# Review of a minibinder against a peptidyl-prolyl cis-trans isomerase

Target sequence: MSTAWFDIAYTAPNGTVEQWGRINFRLYDDIVPRTAKNFRDLCTHEQGPEMGYRGSKFHRVIGNFMAQGGDFTRHNGTGGKSIYGEKFADENFIKKHEKPYLLSMANAGPNTNGSQFFITFVPTSHLDGKHVVFGEVADADSEAIVKKMESKSLDSSGRTSGTITIADSGAP

Starting binder sequence: SLNLTPQELAYAVFAMARGVAWLVQNSNPEVVSEEELDQMADAIDSGDVERYYDLYKPARKRVEEALAQ

The predicted pose of the binder on its target:
Amino acid sequence: MSTAWFDIAYTAPNGTVEQWGRINFRLYDDIVPRTAKNFRDLCTHEQGPEMGYRGSKFHRVIGNFMAQGGDFTRHNGTGGKSIYGEKFADENFIKKHEKPYLLSMANAGPNTNGSQFFITFVPTSHLDGKHVVFGEVADADSEAIVKKMESKSLDSSGRTSGTITIADSGAP
Amino acid sequence: SLNLTPQELAYAVFAMARGVAWLVQNSNPEVVSEEELDQMADAIDSGDVERYYDLYKPARKRVEEALAQ
Repeated sequence: MSTAWFDIAYTAPNGTVEQWGRINFRLYDDIVPRTAKNFRDLCTHEQGPEMGYRGSKFHRVIGNFMAQGGDFTRHNGTGGKSIYGEKFADENFIKKHEKPYLLSMANAGPNTNGSQFFITFVPTSHLDGKHVVFGEVADADSEAIVKKMESKSLDSSGRTSGTITIADSGAP
Repeated sequence: SLNLTPQELAYAVFAMARGVAWLVQNSNPEVVSEEELDQMADAIDSGDVERYYDLYKPARKRVEEALAQ
């Protein structure tokens, strides 16, 4: 397994910025190597400053469900792209959405993975076989930051109080 | 207006977002403009299911017609 991380900043509605700290991830390279590499290389900006998550936001956060982000081109769920081009295939569905704090790929249907992902707050087994699970939040301190993200959800449409930003991202 | 539970609305929002993503993957700006996509994204963020479908249905039809050519 490899690792990746986000440094999370929160901008409150009044404009105050809070640094929430680092979410560390473990990636399932042994099971989904292509999907894990895409996420890791977008964390490190391996393909250039415009190819990755730094400065992007979690544009949809639904309490008791998931937090979605990774749209670094349009910032609203309509964009993003992978290191392999516009989209890439579903690598496999071996890992299931069986617990909270998993990383899974957002998509537009079969074989349409780009850069958008979500972090689960609860088991989401209805997504099994449709979304590629490729990692997990690595430790309790990281899970605490994810719970703070969930706490900013305003409603079932996924709007947040304030803005949750990936201020920086990388890999060790 | 629909009387959805919070969970039903949450799942509907996720599904509507996948619908917009489908338009992006199967179309181009000449058929579905970036402004229309942004308006659909705004409707999703507002939980405005009626506005979403008023935007989505005509756009989906245009893309399907273009693909049938």

The 69-residue binder met the isomerase through two helices. On helix 1, Phe14 sat in a largely hydrophobic pocket formed by target Phe65, Met66, Phe118, Leu127 and His131. Helix 2 faced a more polar surface, where its Glu34 and Asp38 formed salt bridges with target Arg74, and its Asp45 with target Arg60.

All structures and changes in binding described here were computed predictions, not experimental observations. Each trial was compared with the parent sequence, meaning the best design up to that point.

## 1. A41L

A41L ranked lower than the parent sequence and was dropped. Ala41, on binder helix 2, had only grazed target Asn76, and with leucine the binder could not be placed reliably. The larger side chain may have been hard to fit among its neighbours in this sequence.

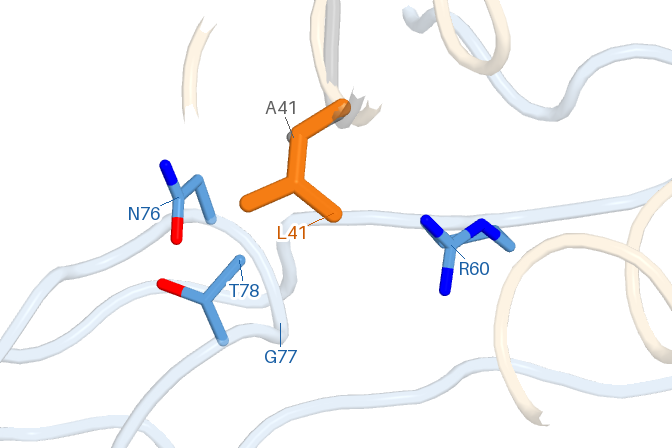
A41L overlaid on the parent pose, with the old side chain in gray, the new one in orange, and target Arg60, Asn76, Gly77 and Thr78 in blue. These views use one predicted model apiece and draw its polar contacts as dashes; the text goes by what most predictions agree on, which may be fewer bonds.

## 2. S46N

S46N ranked higher and was carried forward. Ser46, at the end of binder helix 2, had made marginal contact with target Ser157, whereas asparagine hydrogen-bonded to target Arg159. The longer amide side chain probably reached a partner that serine could not.

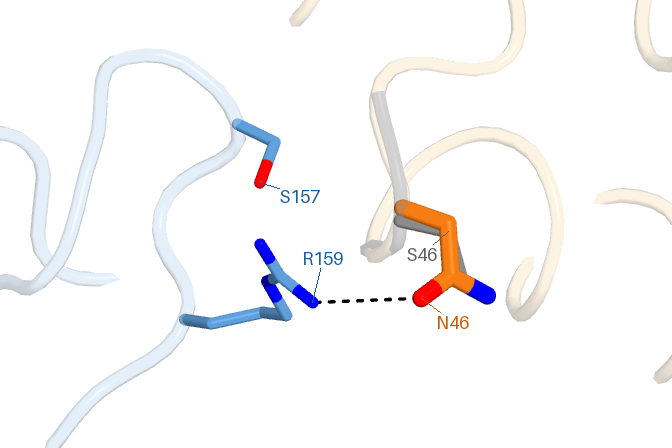
S46N beside target Ser157 and Arg159.

## 3. L37V

With L37V the design ranked higher, and it became the parent sequence. Leu37 on binder helix 2 had lacked a consistent target contact, while valine rested against target Thr78. A compact side chain appeared to suit this loop, even though binder Val13 lost its contact with target Ile62.

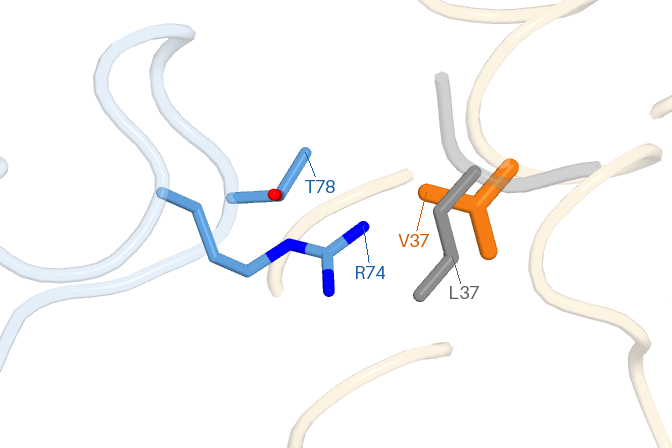
L37V with target Arg74 and Thr78.

## 4. A41K

A41K ranked far lower and was discarded. Alanine had sat at the edge of target Asn76, and the lysine variant had no dependable binding mode. A long, positive side chain near target Arg74 was a plausible cause, though no contact established it.

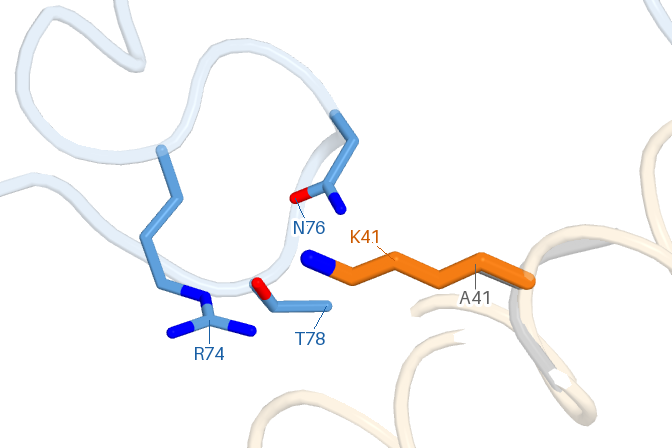
A41K superimposed on the parent pose, with target Arg74, Asn76 and Thr78.

## 5. V24Q

The V24Q variant ranked lower, so valine stayed. On binder helix 1, glutamine lay against target Thr78, which valine had only brushed, and binder Val13 regained target Ile62. However, binder Ala10 lost Ile62, binder Val37 lost Thr78, and binder Asp38 lost its salt bridge to target Arg74. Accommodating the longer side chain seemed to cost more elsewhere than it gained locally.

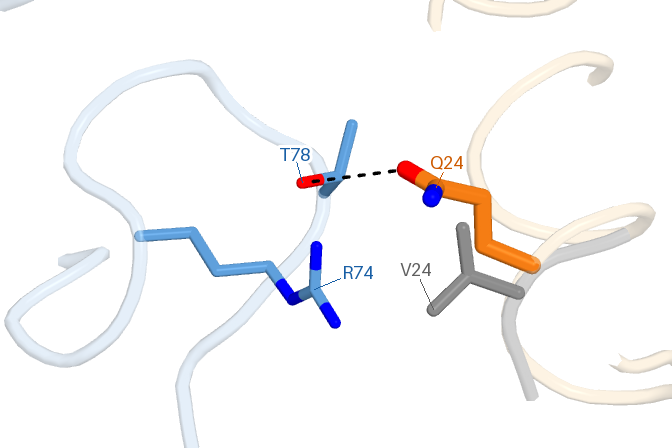
V24Q near target Arg74 and Thr78.

## 6. D38W

D38W ranked far below the parent sequence. Asp38 on binder helix 2 had paired with target Arg74, and tryptophan left the complex without a well-defined arrangement. The edit removed a complementary charge and added a bulky ring, either of which could have contributed.

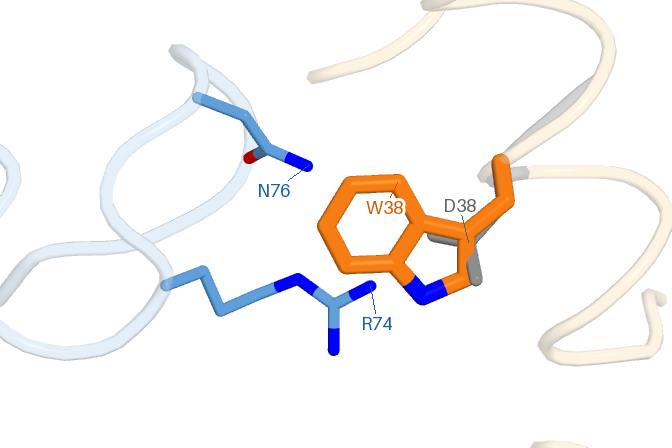
D38W laid over the parent pose, with target Arg74 and Asn76.

## 7. I44D

I44D also ranked far lower. Ile44 on binder helix 2 had only skimmed target Arg60 and Ser157, yet aspartate made the binder's placement uncertain. A nearby arginine was evidently not enough to favor an acid. Isoleucine may have supported the packing of the binder's own helices.

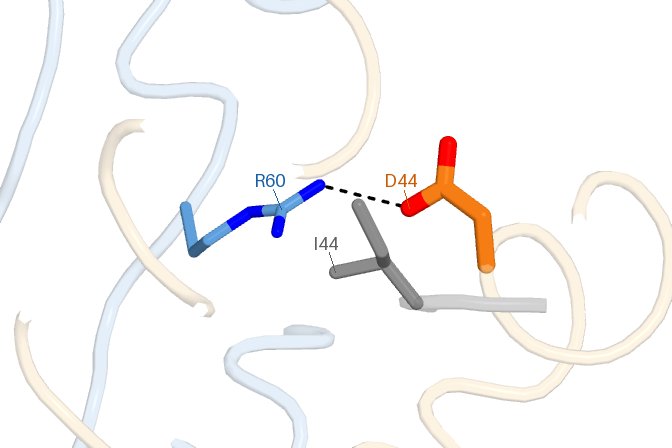
I44D next to target Arg60.

## 8. D38P

D38P ranked far lower, and binder Asp38 was retained. Proline could not supply the salt bridge to target Arg74, and no reliable complex emerged. It probably strained helix 2 as well, since it lacks a backbone amide hydrogen. Loss of the negative charge was common to both edits at this position.

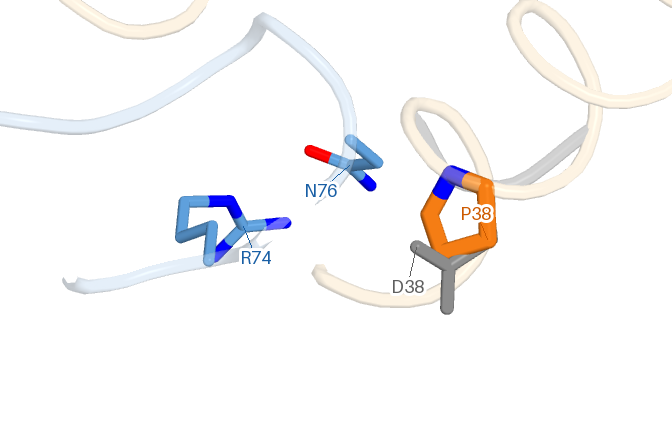
D38P overlaid on the parent pose, with target Arg74 and Asn76.

## 9. F14I

The F14I edit ranked far lower and was set aside. Binder Phe14 had nestled among target Phe65, Met66, Phe118, Leu127 and His131, whereas the isoleucine variant found no settled position. Hydrophobicity alone seemed insufficient, as a shorter, branched side chain would not fill this pocket the way a flat ring did.

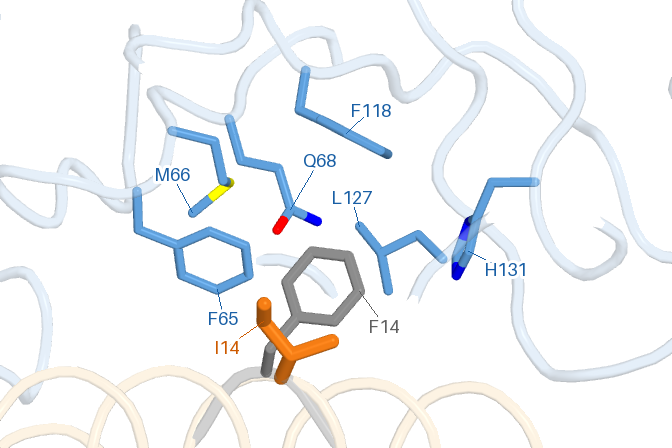
F14I placed on the parent pose, with target Phe65, Met66, Gln68, Phe118, Leu127 and His131.

## 10. A17E

A17E ranked far higher and joined S46N/L37V in the parent sequence. Ala17 on binder helix 1 had scarcely reached target Arg60. Glutamate formed a salt bridge with that arginine, lay against it and target Gly77, and hydrogen-bonded to target His59 and Gln68. The carboxylate apparently satisfied a polar site that alanine had left unused.

Other parts of helix 1 also gained contacts, with binder Val13, Arg18 and Val24 meeting target Arg60, His131 and Thr78, respectively. This suggested that the helix as a whole was better seated.

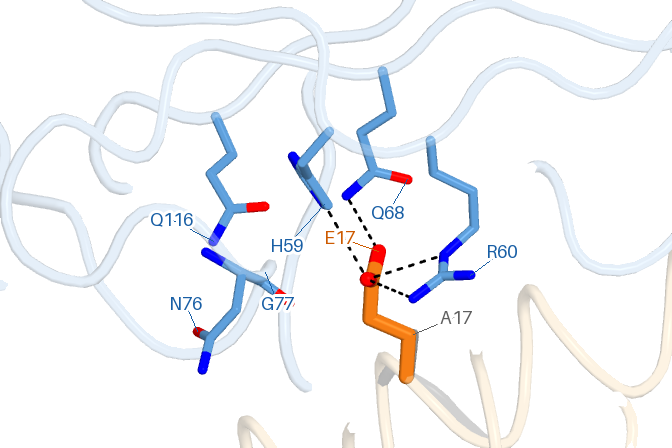
A17E among target His59, Arg60, Gln68, Asn76, Gly77 and Gln116.

## 11. V13I

V13I ranked about level with the parent sequence and was not kept. Either side chain at this position on binder helix 1 leaned on target Arg60 and Ser157. The extra carbon was tolerated but found no new partner.

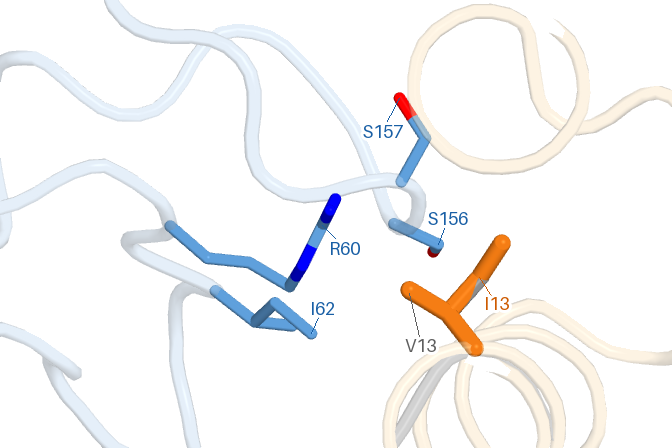
V13I with target Arg60, Ile62, Ser156 and Ser157.

## 12. V37W

With V37W the design ranked lower, leaving valine in place. Binder Val37 by then made only light contact with target Arg74 and Thr78. Tryptophan pressed against Arg74, and binder Glu34 lost its salt bridge to that residue. The ring may have disturbed the charge pair, and the result agreed with the earlier preference for valine over the larger leucine.

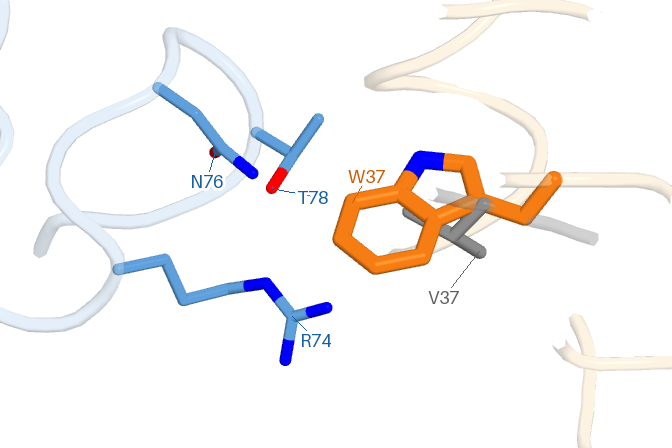
V37W beside target Arg74, Asn76 and Thr78.

## 13. F14Y

F14Y ranked far lower, so binder Phe14 remained. Tyrosine gave up the contacts with target Phe65, Met66, Phe118 and Leu127. It lay against target Gln68, Ala106 and His131, hydrogen-bonding to His131 and the backbone of target Asn107. Binder Val24 also lost target Thr78, and binder Glu34 its salt bridge to target Arg74. The hydroxyl appeared to draw the ring toward polar partners that did not compensate for the lost hydrophobic packing.

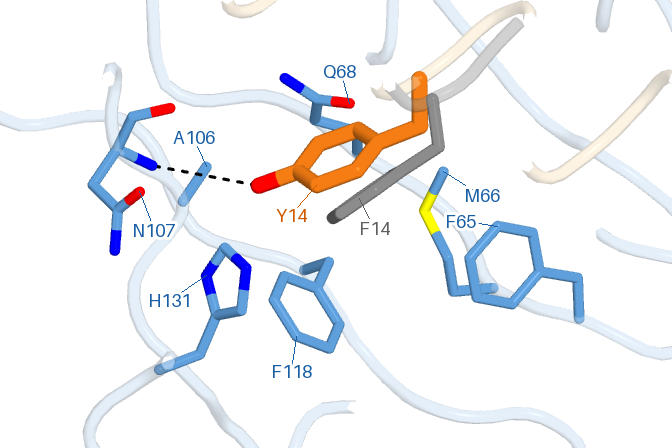
F14Y amid target Phe65, Met66, Gln68, Ala106, Asn107, Phe118 and His131.

## 14. V24S

V24S left the ranking essentially unchanged and was not adopted. Like valine, binder Ser24 touched target Thr78, and it added a hydrogen bond to that residue's backbone. Binder Asp38 also gained a hydrogen bond to target Asn76. Such bonds may have done little more than replace those made with water.

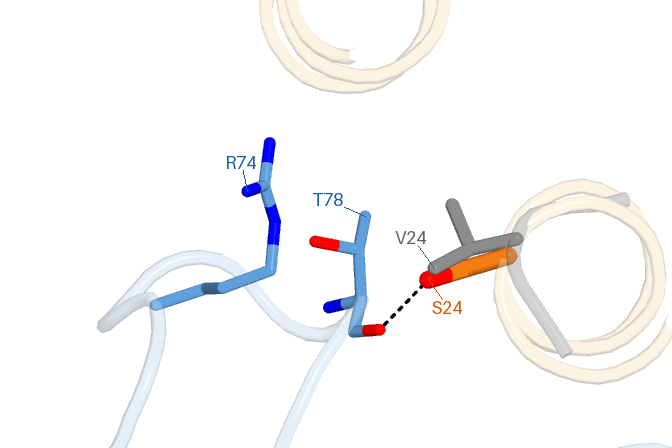
V24S with target Arg74 and Thr78.

## 15. A41L

Made on the parent sequence carrying S46N/L37V/A17E, A41L ranked higher and was kept. Where binder Ala41 had just grazed target Asn76, leucine fitted against both Asn76 and target Thr78. Binder Val13, Val24 and Asp45 gained packing with target Ile62, Arg74 and Arg159, respectively.

The same edit had ranked lower in trial 1, so its effect depended on the surrounding sequence. The smaller binder Val37, one helical turn away, may have made room, or binder Glu17 may have steadied the complex. No variant isolated which earlier edit mattered.

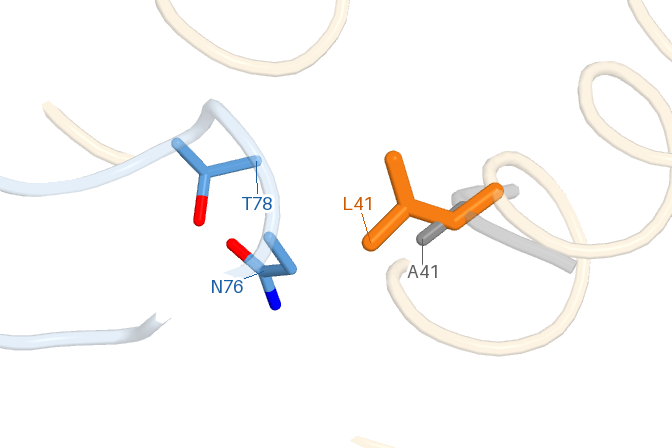
A41L next to target Asn76 and Thr78.

## 16. I44K

I44K ranked far below the parent sequence and was dropped. Binder residue 44 kept its backbone hydrogen bond to target Ser157, but lysine put a positive charge close to target Arg60, and binder Asp45 lost its salbridge there. Binder Val13 gained a backbone hydrogen bond to Arg60 while losing target Ile62, and binder Arg18 lost target His131. Repulsion probably contributed, but aspartate had also fared badly, which pointed to a need for an uncharged, hydrophobic residue.

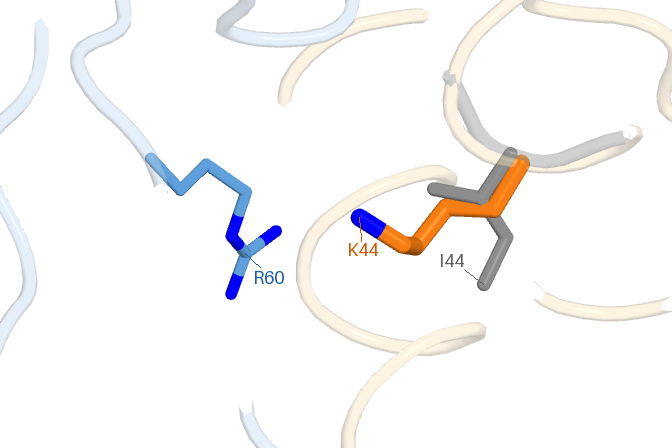
I44K beside target Arg60.

## The best design and what the target favored

The best design carried A17E/L37V/A41L/S46N. It ranked far higher than the start, and its interface was predicted with confidence.

Final binder sequence: SLNLTPQELAYAVFAMERGVAWLVQNSNPEVVSEEEVDQMLDAIDNGDVERYYDLYKPARKRVEEALAQ

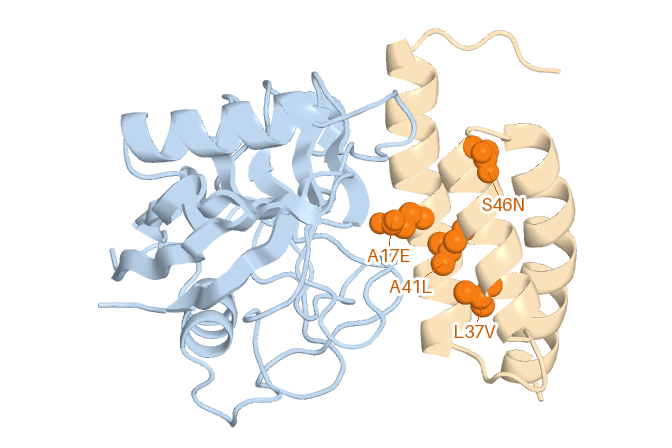
The whole final complex, with the target in pale blue, the binder in pale orange and the side chains changed by A17E/L37V/A41L/S46N as orange spheres.

On binder helix 1, the predictions favored Phe14 in the hydrophobic pocket and Glu17 against target His59, Arg60 and Gln68. Binder position 13 accepted valine or isoleucine, and position 24 accepted valine or serine, while the longer glutamine ranked lower.

On binder helix 2, they favored acids at positions 34, 38 and 45, facing the target's arginines. Only Asp38 was tested directly, and its salt bridge was not among the final contacts. They also preferred a compact valine at 37, isoleucine at 44 and asparagine at 46, although the hydrogen bond from Asn46 was likewise absent from the final contacts. Leucine at 41 helped only in the later parent sequence.

The predictions disfavored isoleucine or tyrosine at binder position 14, bulk at 37, tryptophan or proline at 38, lysine at 41 and either charge at 44. New contacts tended to help when they left the pocket packing and the existing salt bridges intact.